Biochemist: The target is an RNA 2',3'-cyclic phosphodiesterase from Ignavibacteriota: MTNRLFISLDIPEDILNNLIKQRDEIYGEHNTVSWEEKEKMHITLKFLGDVGEYTTDLLVARLDEIVHNEINIEFDKFAFFKKQNMLKILFASIIENERVTELFDKVENECELCGFKKEKRKFHPHITLLRLKGKEDLNNLIKFQNIKIELNKFTVRTFSLLKSELKPTGSEYTKIKSYKLI

The starting design is a 69-residue minibinder: MTAEELLEKYFNDADTKEYIANGPSADDVIDDIKDFIEENGGGEITKEEVIELIKNSDDDYAEFIASIQ

How does it sit?

Structural biologist: All the structures and binding outcomes here are predictions, with no measured affinities behind them. The binder's helix 3 lays acids against a basic surface: D27, D28, D31, D32 and D35 form salt bridges with the target's R4, R131, K133, K83 and K88. From helix 2, D15 and T16 hydrogen-bond to target Q84 and K83, while Y19 rests against K83 and K88. Binder I20 and P24 make backbone hydrogen bonds with target R121. Farther along, binder K55 pairs with target D50, and binder E63 with target K117.

Biochemist: What does E63A do, in helix 5?

Structural biologist: It is computed to be neutral, so the start remains the running best. Alanine gives up the salt bridge to target K117, and binder D15 loses its hydrogen bond to target Q84. Neither link seems essential.

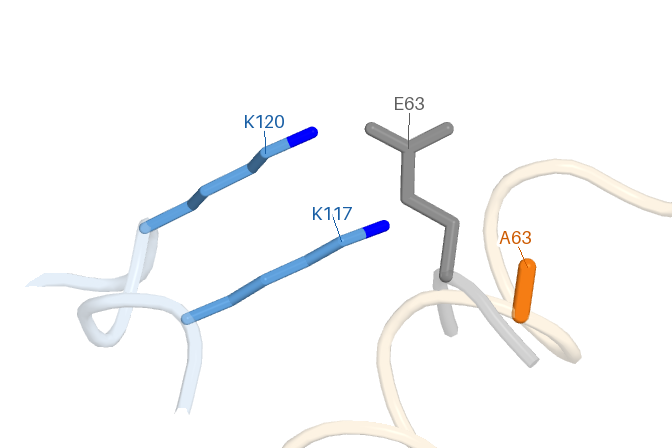
E63A near target K117 and K120, with the old side chain gray, the new one orange and target residues blue. Dashes in these pictures mark polar contacts in a single prediction; the text goes by what most predictions agree on, which may be fewer bonds.

Biochemist: And D32A, in helix 3?

Structural biologist: That mutant is less likely to bind, by the model. The aspartate bridges target K83 and K88, and with alanine the binder cannot be placed reliably. Removing a charge shared by two lysines is the probable cost.

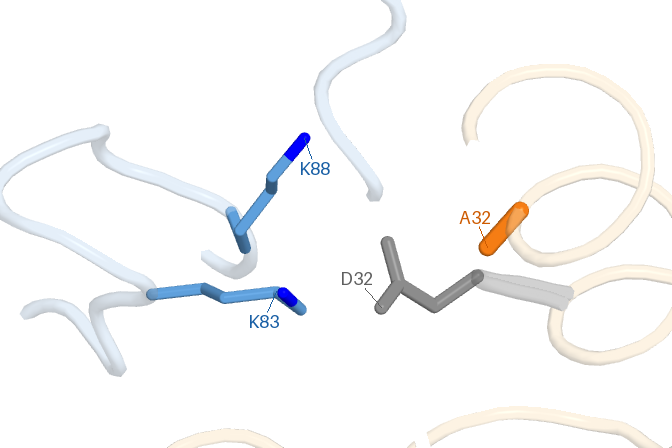
D32A with target K83 and K88.

Biochemist: What about D32E?

Structural biologist: It is computed to be unfavorable, again without a dependable pose. Glutamate keeps the charge but is one carbon longer. Taken with alanine, that suggests the two target lysines need an acid with aspartate's reach.

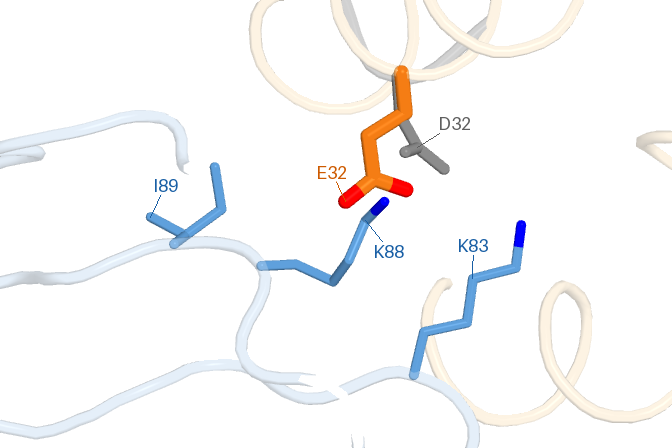
D32E laid onto the earlier pose, beside target K83, K88 and I89.

Biochemist: How does T16D/Y19W/G23Q/Q69K fare?

Structural biologist: By the model, it is less likely to bind. The edits replace the threonine bonded to target K83, enlarge the ring against K83 and K88, add a side chain where glycine skims target F81 and H124, and change the terminal residue near target G49. Crowding is plausible, but the pose becomes uncertain and no edit is isolated.

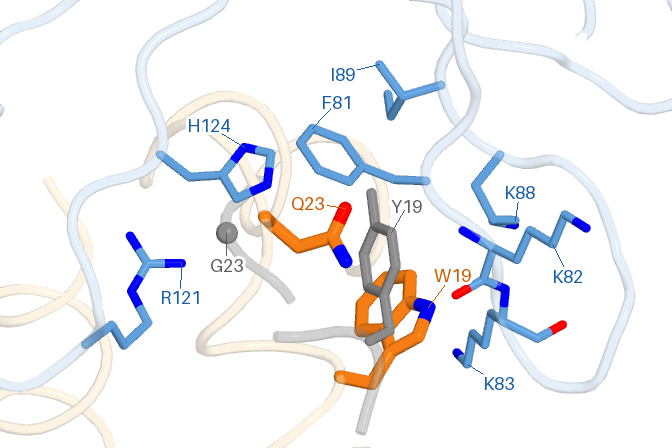
Y19W and G23Q laid onto the earlier pose, near target F81, K83, K88 and H124.

Biochemist: And Y19F/S25E/S67N/I68L?

Structural biologist: The combination is computed to be unfavorable and has no trustworthy placement. Of these binder residues, only Y19 has steady contacts beforehand, with target K83 and K88. Its lost hydroxyl might matter, but the other three edits could equally be responsible.

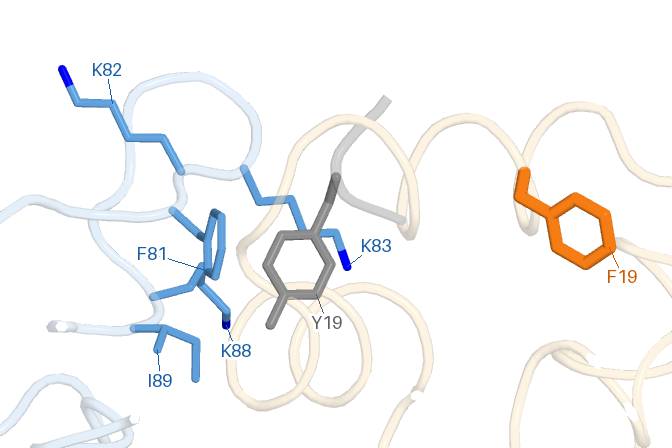
Y19F laid onto the earlier pose, near target F81, K83 and K88.

Biochemist: What happens with D35R/K55R, in helices 3 and 4?

Structural biologist: This mutant is less likely to bind, by the model, and its position is unresolved. D35R puts a positive charge where an acid pairs with target K133, whereas K55R keeps the charge facing target D50. I suspect the reversal, though the pair cannot be separated.

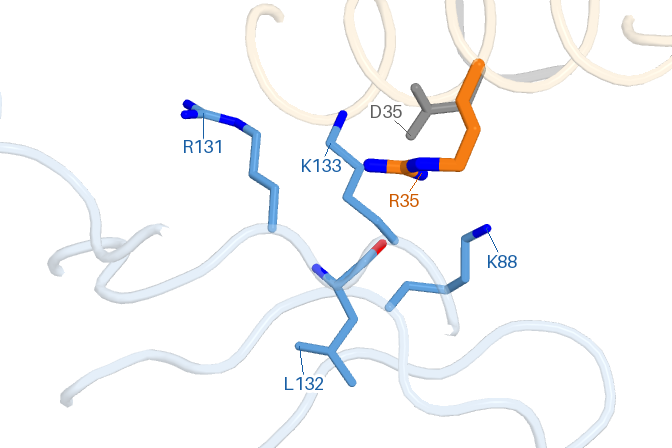
D35R laid onto the earlier pose, near target K88, R131 and K133.

Biochemist: And K47E, in helix 4?

Structural biologist: It is computed to be favorable and becomes the running best. The lysine has no lasting contact, and the glutamate only grazes target S171, so contacts explain little. A more negative binder may suit this basic surface.

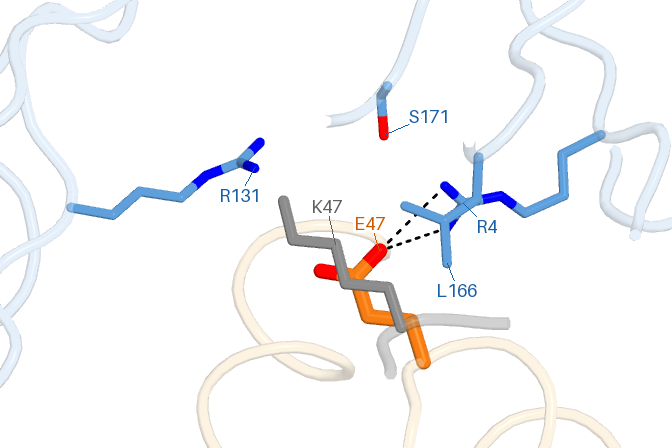
K47E with target R4, R131, L166 and S171.

Biochemist: With that carried forward, what does S25E/I51A/S67N/I68L do?

Structural biologist: It is much less likely to bind, by the model, with no reliable pose. I51A shortens a helix 4 side chain that lies against target R4, while the other positions have little or no contact. Those three edits also appear in the mutant containing Y19F, so I cannot single out the alanine.

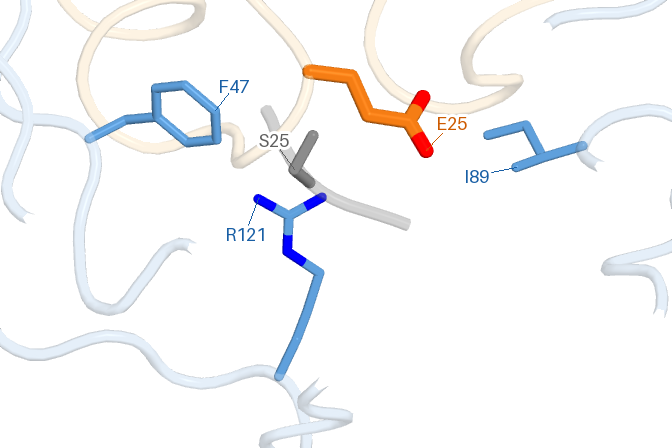
S25E with target F47, I89 and R121.

Biochemist: How about P24Y/E48R/I51H/I68V?

Structural biologist: That is computed to be strongly unfavorable, and the placement is uncertain. Binder P24 makes a backbone bond with target R121, and binder E48 and I51 rest against target L166 and R4. Losing proline's rigidity, reversing a charge or adding a polar ring could each disturb these contacts.

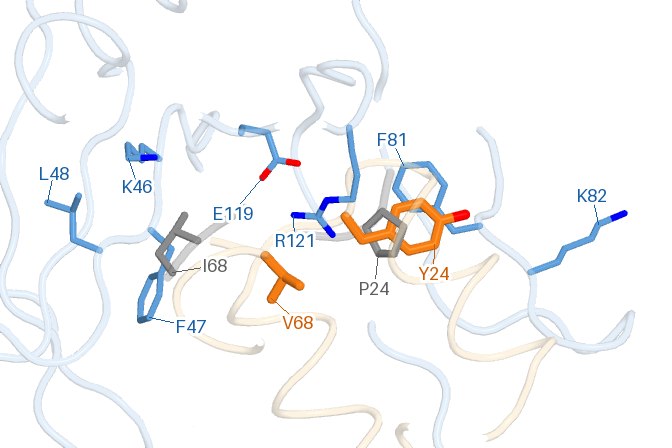
P24Y and I68V with target F47, F81, E119 and R121.

Biochemist: And D15L, in helix 2?

Structural biologist: The model makes it less likely to bind. Leucine lies against target Q84 just as aspartate does, so the contacts don't explain the drop. Perhaps an acid is better suited to this polar spot next to target K83.

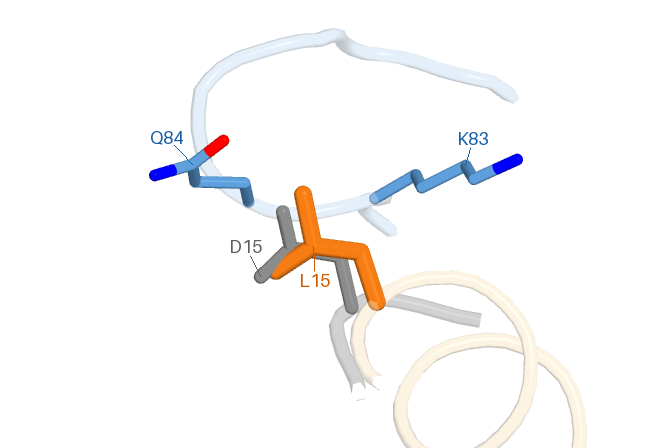
D15L with target K83 and Q84.

Biochemist: What of D15P/I20H/N22D/E48P?

Structural biologist: It is computed to be highly unfavorable, with no convincing pose. The prolines enter helices 2 and 4, at residues touching target Q84 and L166, and may distort both. Binder I20, whose backbone bonds to target R121, and N22, which brushes target F81, change too, so the cause stays open.

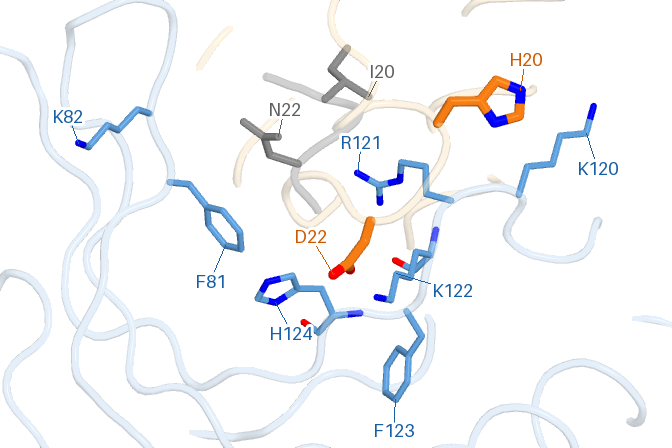
I20H and N22D laid onto the earlier pose, near target F81, K82, R121 and H124.

Biochemist: And N22Q, in helix 2?

Structural biologist: This mutant is more likely to bind, by the model, and is the new running best. Asparagine only skims target F81, K82 and H124. Glutamine settles against F81 and hydrogen-bonds to the K82 backbone, presumably thanks to its extra carbon. Binder D15 also gains contact with target K83, while binder E63 loses its bridge to target K117.

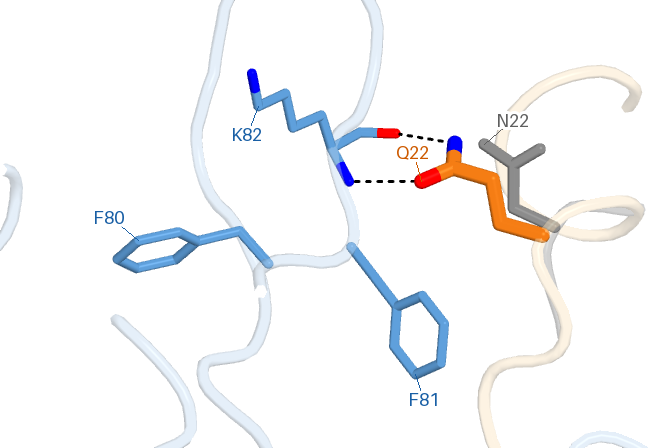
N22Q with target F80, F81 and K82.

Biochemist: What does E63V/S67Y do, in helix 5?

Structural biologist: By the model, binding is far less likely, and the pose is undetermined. Here binder E63 hardly reaches target K117, and S67 has no stable partner. Since E63A is tolerated, charge loss alone is a poor explanation. Valine's low helix propensity or tyrosine's bulk could be involved.

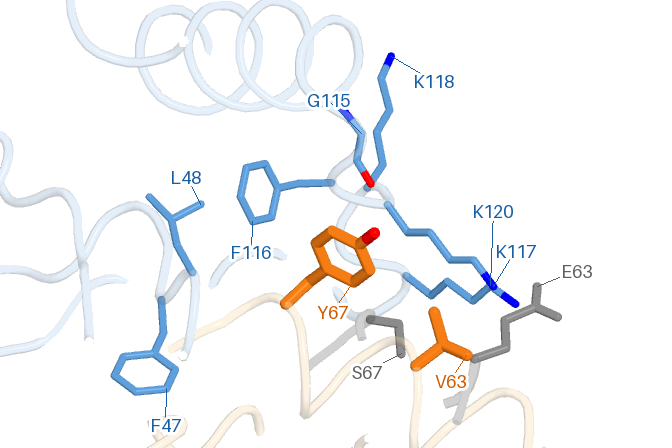
E63V and S67Y laid onto the earlier pose, near target F47, L48, K117 and K120.

Biochemist: And D59A, in the loop before helix 5?

Structural biologist: It is computed to make little difference, and the running best stands. Neither residue keeps in touch with the target, which fits that result.

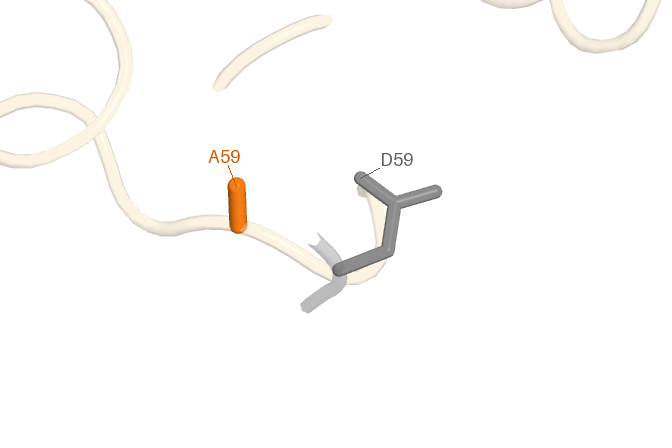
D59A, with the old binder laid onto the new pose and no target residue close enough to draw.

Biochemist: How does A21K/I51V fare?

Structural biologist: The pair is computed to be favorable and joins the running best. Position 21 in helix 2 has no steady contact either way, and the smaller valine loosens the contact with target R4. Elsewhere, binder D31 meets target R131, E48 meets target L166, and E63 regains its bridge to target K117. The binder may seat differently, but neither edit can take sole credit.

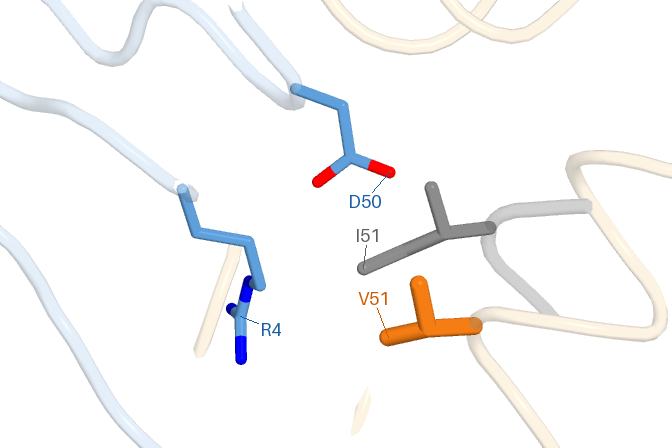
I51V with target R4 and D50.

Biochemist: And S25D/I54L/D58S/D59A?

Structural biologist: It is more likely to bind, by the model, and all four edits carry forward. In the loop before helix 3, serine just grazes target R131, whereas aspartate hydrogen-bonds to target T44. The other positions have no steady contacts before or after, and binder E47 loses a contact with target L166. The new bond is a plausible contributor, though S25D is not isolated.

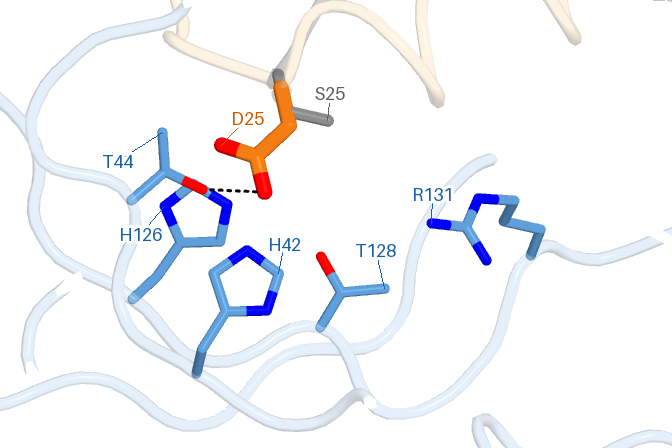
S25D with target H42, T44, H126, T128 and R131.

Biochemist: What about I68L, near the binder's C-terminus?

Structural biologist: It is computed to be about neutral and is not kept. Isoleucine has no persistent contact and leucine merely brushes target R121, so this position appears peripheral.

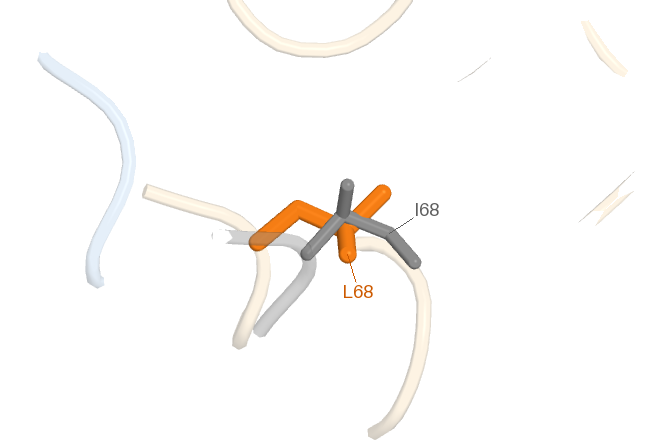
I68L, with no target residue close enough to draw.

Biochemist: Which design is best overall?

Structural biologist: The one carrying A21K/N22Q/S25D/K47E/I51V/I54L/D58S/D59A. By the model, it is far more likely to bind than the start, and its interface is confidently predicted.

Its sequence is: MTAEELLEKYFNDADTKEYIKQGPDADDVIDDIKDFIEENGGGEITEEEVVELLKNSSADYAEFIASIQ

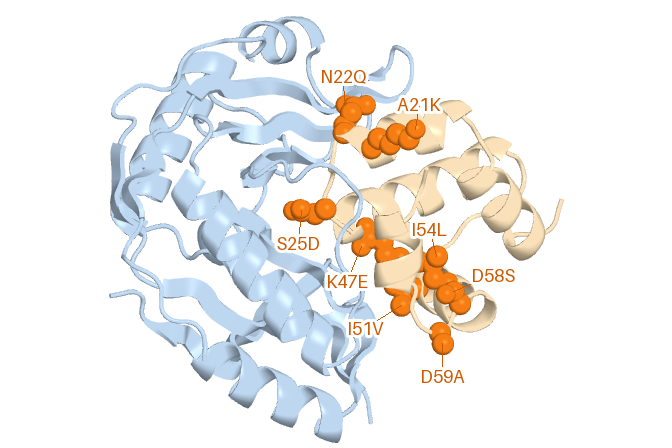
The final complex, with the target pale blue, the binder pale orange and side chains that differ from the start as orange spheres.

Biochemist: So what does this target want from a binder?

Structural biologist: The predictions favor an acidic helix 3, with binder D27, D28, D31, D32 and D35 facing target R4, R131, K83, K88 and K133. The clearest requirement is aspartate at 32, where neither alanine nor glutamate substitutes. Single edits also support glutamine at 22, reaching target F81 and the K82 backbone, glutamate over lysine at 47, and aspartate over leucine at 15. Aspartate at 25, bonded to target T44, is supported only as part of a group.

Around these, the modelled interface uses binder Y19 and P24 against target F81, the backbone at 20 and 24 for target R121, and binder A26, Y61 and A62 against target F47. Binder K55 and Y61 engage target D50. Positions 59, 63 and 68 each tolerate the single edit tried.

The predictions argue against removing or lengthening the acid at 32. More tentatively, since these edits come in combinations, they disfavor a positive charge at 35, prolines within helices, and bulkier residues at 19, 23, 24 or 67.